The target is the DUF1990 domain-containing protein from Planctomycetia, possibly one domain of a longer chain. The site poses a mixed chemical problem. Two tryptophans, W90 and W106, offer broad aromatic surface, but charged residues (R77, D88 and E114) sit close by, and the loop at A75 and G76 presents backbone with little side chain to hold. A binder must cover the greasy surface while satisfying the polar groups around it.

The binder is a nanobody, numbered here sequentially along the chain. Both the complexes and the binding outcomes described below were computed from models; nothing was measured.

Target sequence: MDNWPDAKIRSTALWYIGKHAISTPEYRYTLVGDAHPEALARAALQPGELVIVSFFLAADGWFLLTTRRVLGAYAGREVAAATLDVRDTWFGDFKTGGRVGLGVMWLRLAGSDEAVLQYETWRASMAPIYYFRYWAIKYPVLDQLAAEPRAAADGGGV

Starting nanobody: QVQLQESGGGLVQAGGSLRLSCAASGNIYSFNLMGWYRQAPGKEREFVASILTNGKASYADSVKGRFTISRDNAKNTVYLQMNSLKPEDTAVYYCAVVGRSRRTTRDVNEYWGQGTQVTVSS

In the starting model, the CDR3 residues R100, R106 and V108 lay against W90, and R106 also formed a salt bridge with D88. V108 reached F91, V104, M105 and W106 as well. From CDR2, L52 packed against R77 and E114, while the side chains of S50 and S58 hydrogen-bonded to the backbone of A75 and G76. This was the first baseline.

## Design 1: R100I

The substitution R100I, in CDR3, was predicted to improve binding, and it was carried forward. R100 had packed against the target's W90; I100 packed against both W90 and W106. The binder's R103 also gained contact with W90, although Y29 lost D154 and V108 lost M105. A nonpolar side chain is at home against tryptophan, which probably helped in this background.

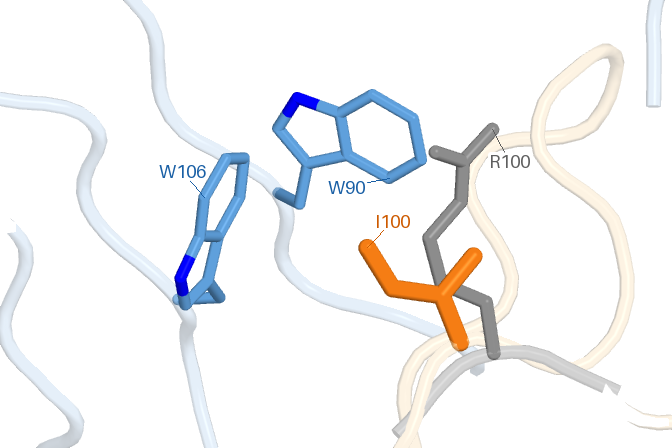
R100I beside the target's W90 and W106, with the old side chain in gray, the new one in orange and the target's residues in blue. Dashes in these pictures mark polar contacts in a single prediction; the discussion ignores those that don't recur across predictions.

## Design 2: R106D

R106D, also in CDR3, was predicted to impair binding severely, so R106 stayed in the baseline. In that baseline, the R106 side chain formed a salt bridge with the target's D88, hydrogen-bonded to the backbone of T89 and packed on W90. D106 kept only the packing on W90, and the binder's R103 lost its own contact there. The likely reason is charge: the substitution set an acid near the acidic D88, turning attraction into repulsion.

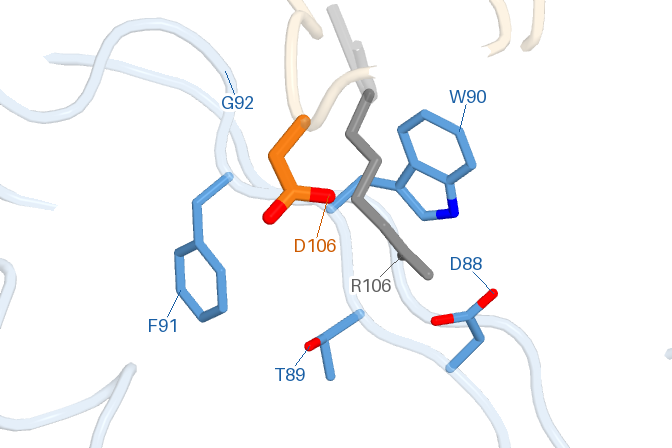
R106D near the target's D88, T89, W90, F91 and G92.

## Design 3: T105R

With T105R, next to R106 in CDR3, computed binding went down sharply, and the baseline was unchanged. T105 had no lasting contact with the target, and R105 did little more than graze W90. The larger changes were at its neighbors. R106 lost its salt bridge with D88 and its hydrogen bond to T89, and R103 left W90, while V108 regained M105. The damage was probably indirect, through the loss of R106's charge pairing.

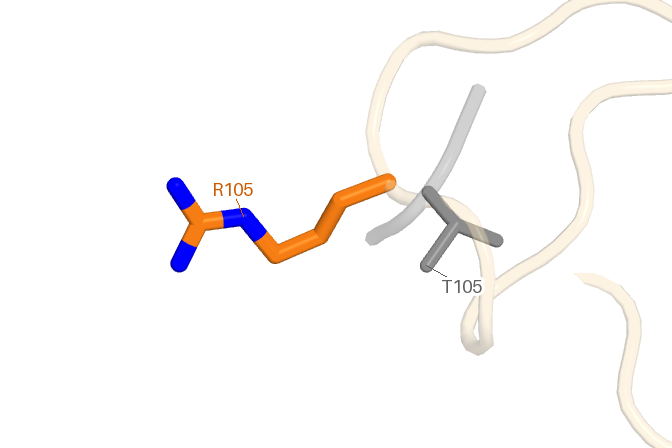
T105R in CDR3, where no target residue is close enough to be drawn.

## Design 4: L52H

The CDR2 substitution L52H was predicted to be strongly deleterious and was not kept. L52 had packed against R77 and E114 of the target. The model of the H52 variant was too uncertain for its contacts to be read, so any explanation is tentative. One possibility is that histidine, which can carry a positive charge, sat poorly beside the basic R77.

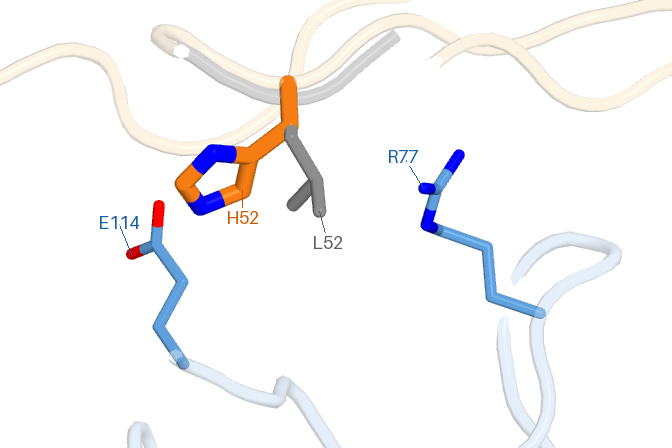
L52H laid onto the earlier design's pose, near the target's R77 and E114.

## Design 5: L52Y, T105R and D107R

This design combined three substitutions, L52Y in CDR2 with T105R and D107R in CDR3. Together they were predicted to be beneficial, and all three joined the baseline alongside I100.

Y52 kept L52's packing on R77 and E114, extended it to A115 and V116, and added a side-chain hydrogen bond to the backbone of V116. R105 had no lasting contact, as with T105 before it. D107 had only brushed W90 and G92, whereas R107 packed on G92. Elsewhere in CDR2, K56 exchanged a backbone hydrogen bond to R77 for packing against it, despite their like charges. S58 shifted its packing from R77 to G76, and S50 lost a hydrogen bond to R77.

The larger, aromatic Y52 plausibly suited this broader surface, but the design cannot show which substitution was responsible for the predicted gain.

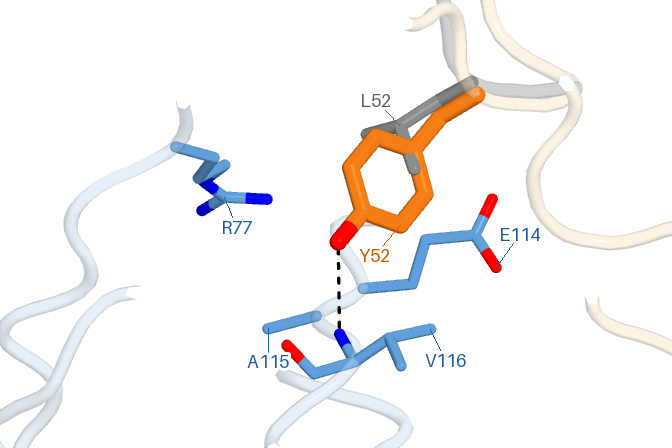
L52Y near the target's R77, E114, A115 and V116.

## Design 6: S50F

Predicted affinity was far lower with S50F, in CDR2, and S50 was retained. The small S50 side chain had hydrogen-bonded to the backbone of A75 on the target. Phenylalanine is much bulkier and cannot form that bond, which may explain the result. No dependable model of the F50 complex was obtained, so its new contacts are unknown.

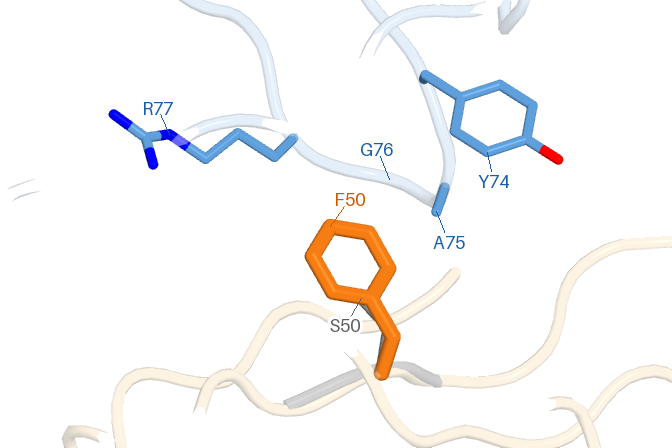
S50F laid onto the earlier design's pose, near the target's Y74, A75, G76 and R77.

## Design 7: S58N

S58N, at the far end of CDR2, was predicted to be neutral, and the baseline kept S58. The serine side chain had hydrogen-bonded to the backbone of the target's G76 and packed on the same residue. N58 lost the hydrogen bond but packed on both G76 and R77. The wider packing of the larger side chain may have offset the lost bond.

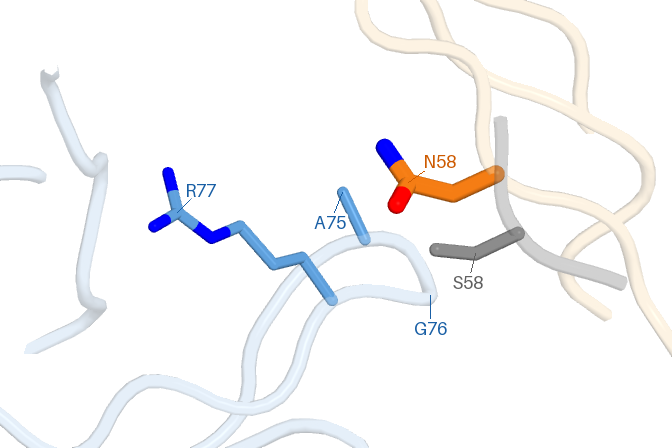
S58N near the target's A75, G76 and R77.

## Design 8: I100R

I100R restored the arginine of the starting nanobody, now alongside Y52, R105 and R107. It was predicted to improve binding and became part of the baseline. R100 packed on W90 and W106, just as I100 had. The differences lay nearby: R106 formed its salt bridge with D88, and V108 packed on M105. That charge pairing may account for the predicted gain. Since the opposite exchange had also been favorable earlier, the preference at position 100 evidently depended on the rest of the binder.

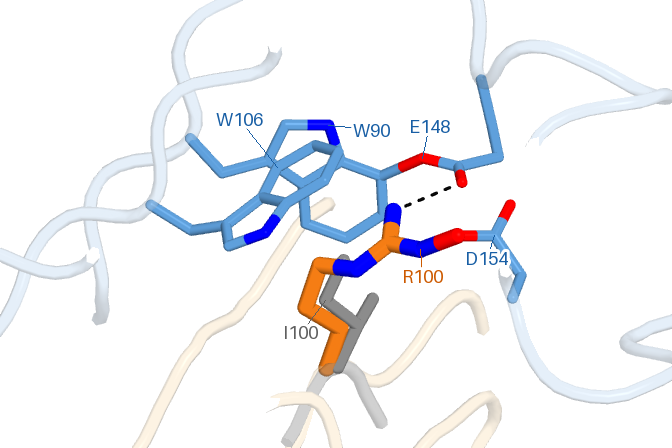
I100R near the target's W90, W106, E148 and D154.

## Design 9: R100Y

At the same position, R100Y was predicted to impair binding severely, and R100 remained. The arginine had packed on both W90 and W106. For Y100 the modeled complex was not reliable enough to show what replaced those contacts. Tyrosine's rigid ring may have fitted less easily than flexible arginine or smaller isoleucine, but the contacts cannot confirm this.

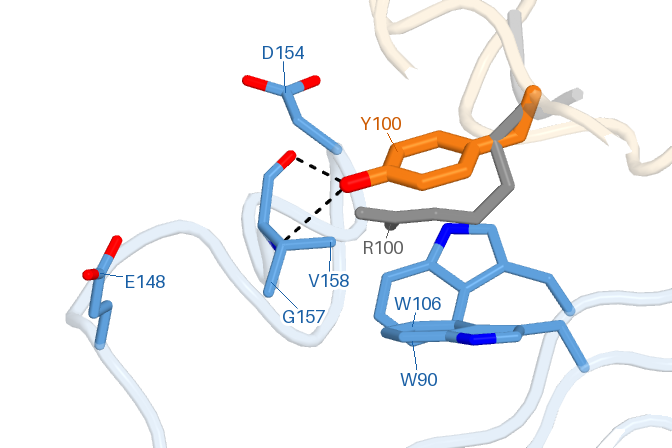
R100Y near the target's W90, W106, E148, D154, G157 and V158.

## Design 10: Y29F

In CDR1, Y29F left computed binding essentially unchanged, and Y29 was kept. Y29 had made only glancing contact with the target's D154, and F29 made no lasting contact at all. The substitution removes a hydroxyl group but keeps the aromatic ring. With so little interaction to lose, a neutral prediction is unsurprising.

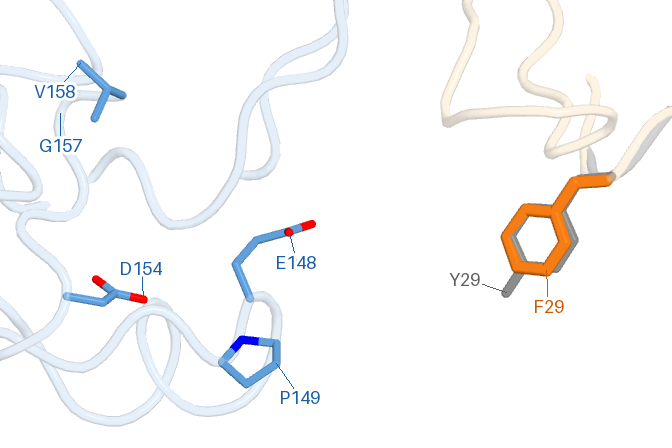
Y29F near the target's E148, P149, D154, G157 and V158.

## Design 11: S58N

S58N was tried again, this time with R100 in place of I100, and was once more predicted to be neutral. The baseline still held S58. The exchange was the same as before: the serine's hydrogen bond to the backbone of G76 disappeared, while N58 packed on G76 and R77. The balance between a lost bond and added packing therefore seemed to hold in both backgrounds.

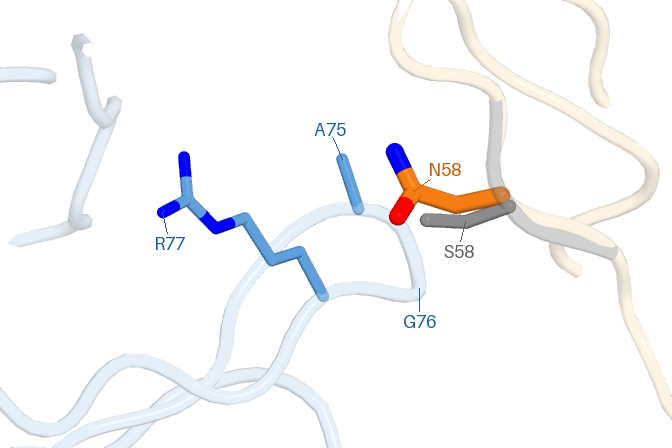
S58N, in the background containing R100, near the target's A75, G76 and R77.

## Design 12: Y52L

Y52L returned position 52 to its original leucine while leaving R105 and R107 in place. Predicted affinity was about the same, and Y52 stayed in the baseline. L52 gave up the packing on A115 and V116 and the hydrogen bond to the backbone of V116, keeping R77 and E114. In partial exchange, K56 recovered its backbone hydrogen bond to R77, S58 packed on R77, and E110 packed on Y74. These gains may have compensated for the lost ones. The result also suggests that Y52 was not the main source of the improvement predicted when it arrived with two other substitutions.

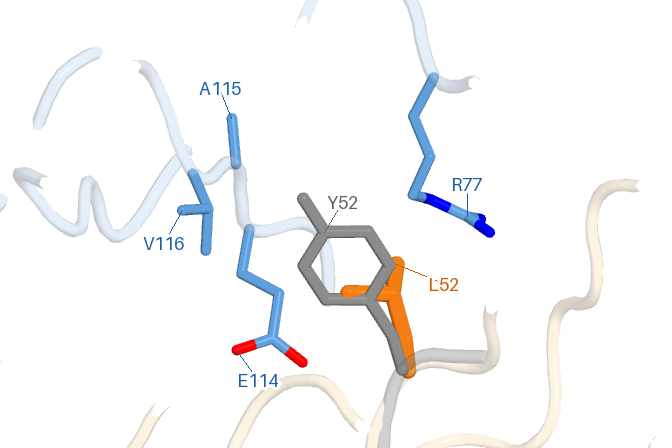
Y52L near the target's R77, E114, A115 and V116.

## Design 13: R105E

Despite reversing the charge at position 105, R105E was predicted to be neutral, so R105 stayed. Neither residue held a lasting contact with the target, which probably explains the small effect. Nearby, the binder's R103 gained packing on W90 and a salt bridge with the target's E148, yet these brought no clear predicted benefit.

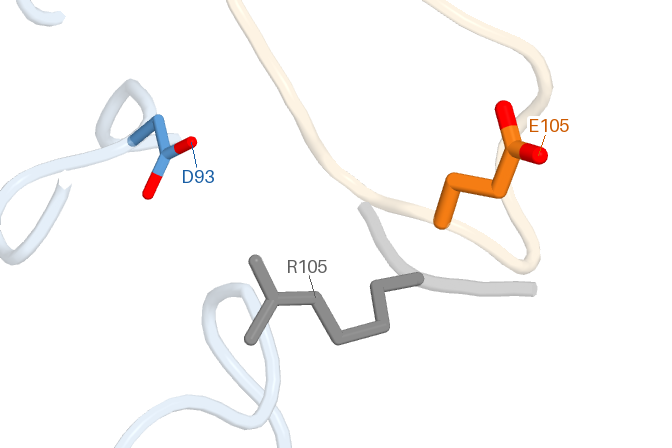
R105E near the target's D93.

## Design 14: Y29I, S58L and V108S

Y29I in CDR1, S58L in CDR2 and V108S in CDR3 were introduced together. The combination was predicted to be strongly deleterious, and none of the three was kept. Before the change, Y29 only grazed D154, and S58 bonded to and packed on G76. V108 had by far the broadest contact, covering W90, F91, V104, M105 and W106. Exchanging that nonpolar side chain for a small polar one is a plausible cause, but the three were never separated, and the uncertain model gives no new contacts to compare.

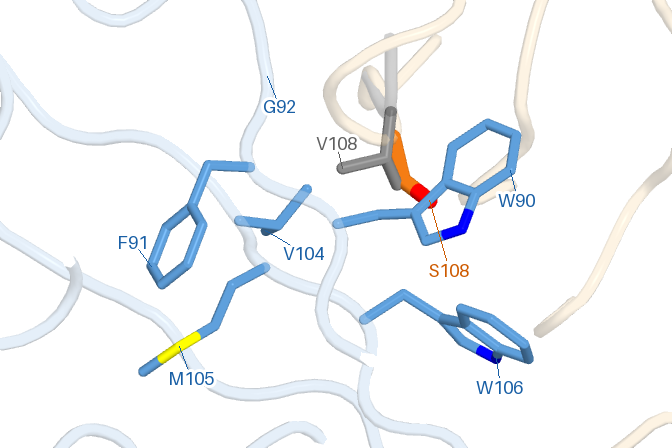
V108S laid onto the earlier design's pose, near the target's W90, F91, G92, V104, M105 and W106.

## Design 15: E110G

E110G, late in CDR3, was predicted to impair binding severely, and E110 was retained. The glutamate had hydrogen-bonded to the target's Y74. Glycine has no side chain with which to replace that bond, which is the likeliest reason for the loss. The pose of the variant was itself unreliable.

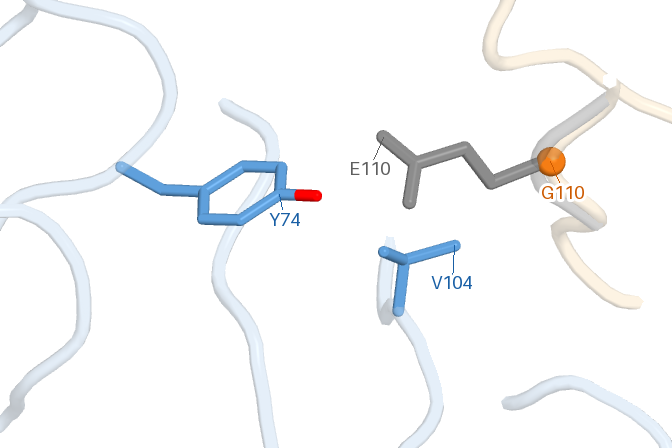
E110G laid onto the earlier design's pose, near the target's Y74 and V104.

## The final design

The best design overall was the baseline reached with I100R. It differs from the starting nanobody by L52Y, T105R and D107R, with the original R100 restored, and its predicted affinity is far higher than that of the start.

Final nanobody: QVQLQESGGGLVQAGGSLRLSCAASGNIYSFNLMGWYRQAPGKEREFVASIYTNGKASYADSVKGRFTISRDNAKNTVYLQMNSLKPEDTAVYYCAVVGRSRRTRRRVNEYWGQGTQVTVSS

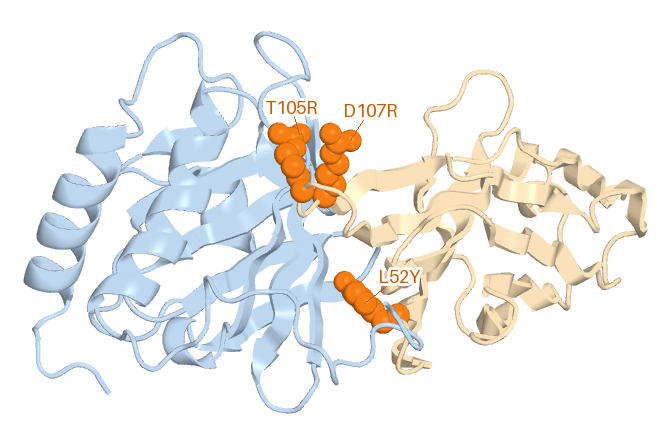
The whole final complex, with the target in pale blue, the binder in pale orange and the side chains that differ from the start shown as orange spheres.

## What this target wants from a binder

The predictions favor a CDR3 that covers W90 and W106 while answering the charge beside them. At position 106 they favor arginine, which pairs with D88; an acid there was strongly disfavored. Position 108 appears to want a nonpolar side chain such as valine, though its replacement was tested only in company. Position 100 accepted arginine or isoleucine, depending on background, but not tyrosine. E110 is worth keeping for its bond to Y74.

In CDR2, position 50 favors a small side chain able to hydrogen-bond to the backbone at A75, and a bulky aromatic is best avoided. Position 58 tolerated serine or asparagine. Position 52 accepted tyrosine or leucine, but not histidine.

Positions 29 and 105 carry little direct contact. Y29F was neutral, as was R105E in the final background, yet T105R alone was harmful earlier, so a residue without contacts can still matter. D107R may have contributed much of the predicted gain, but it was never tested alone.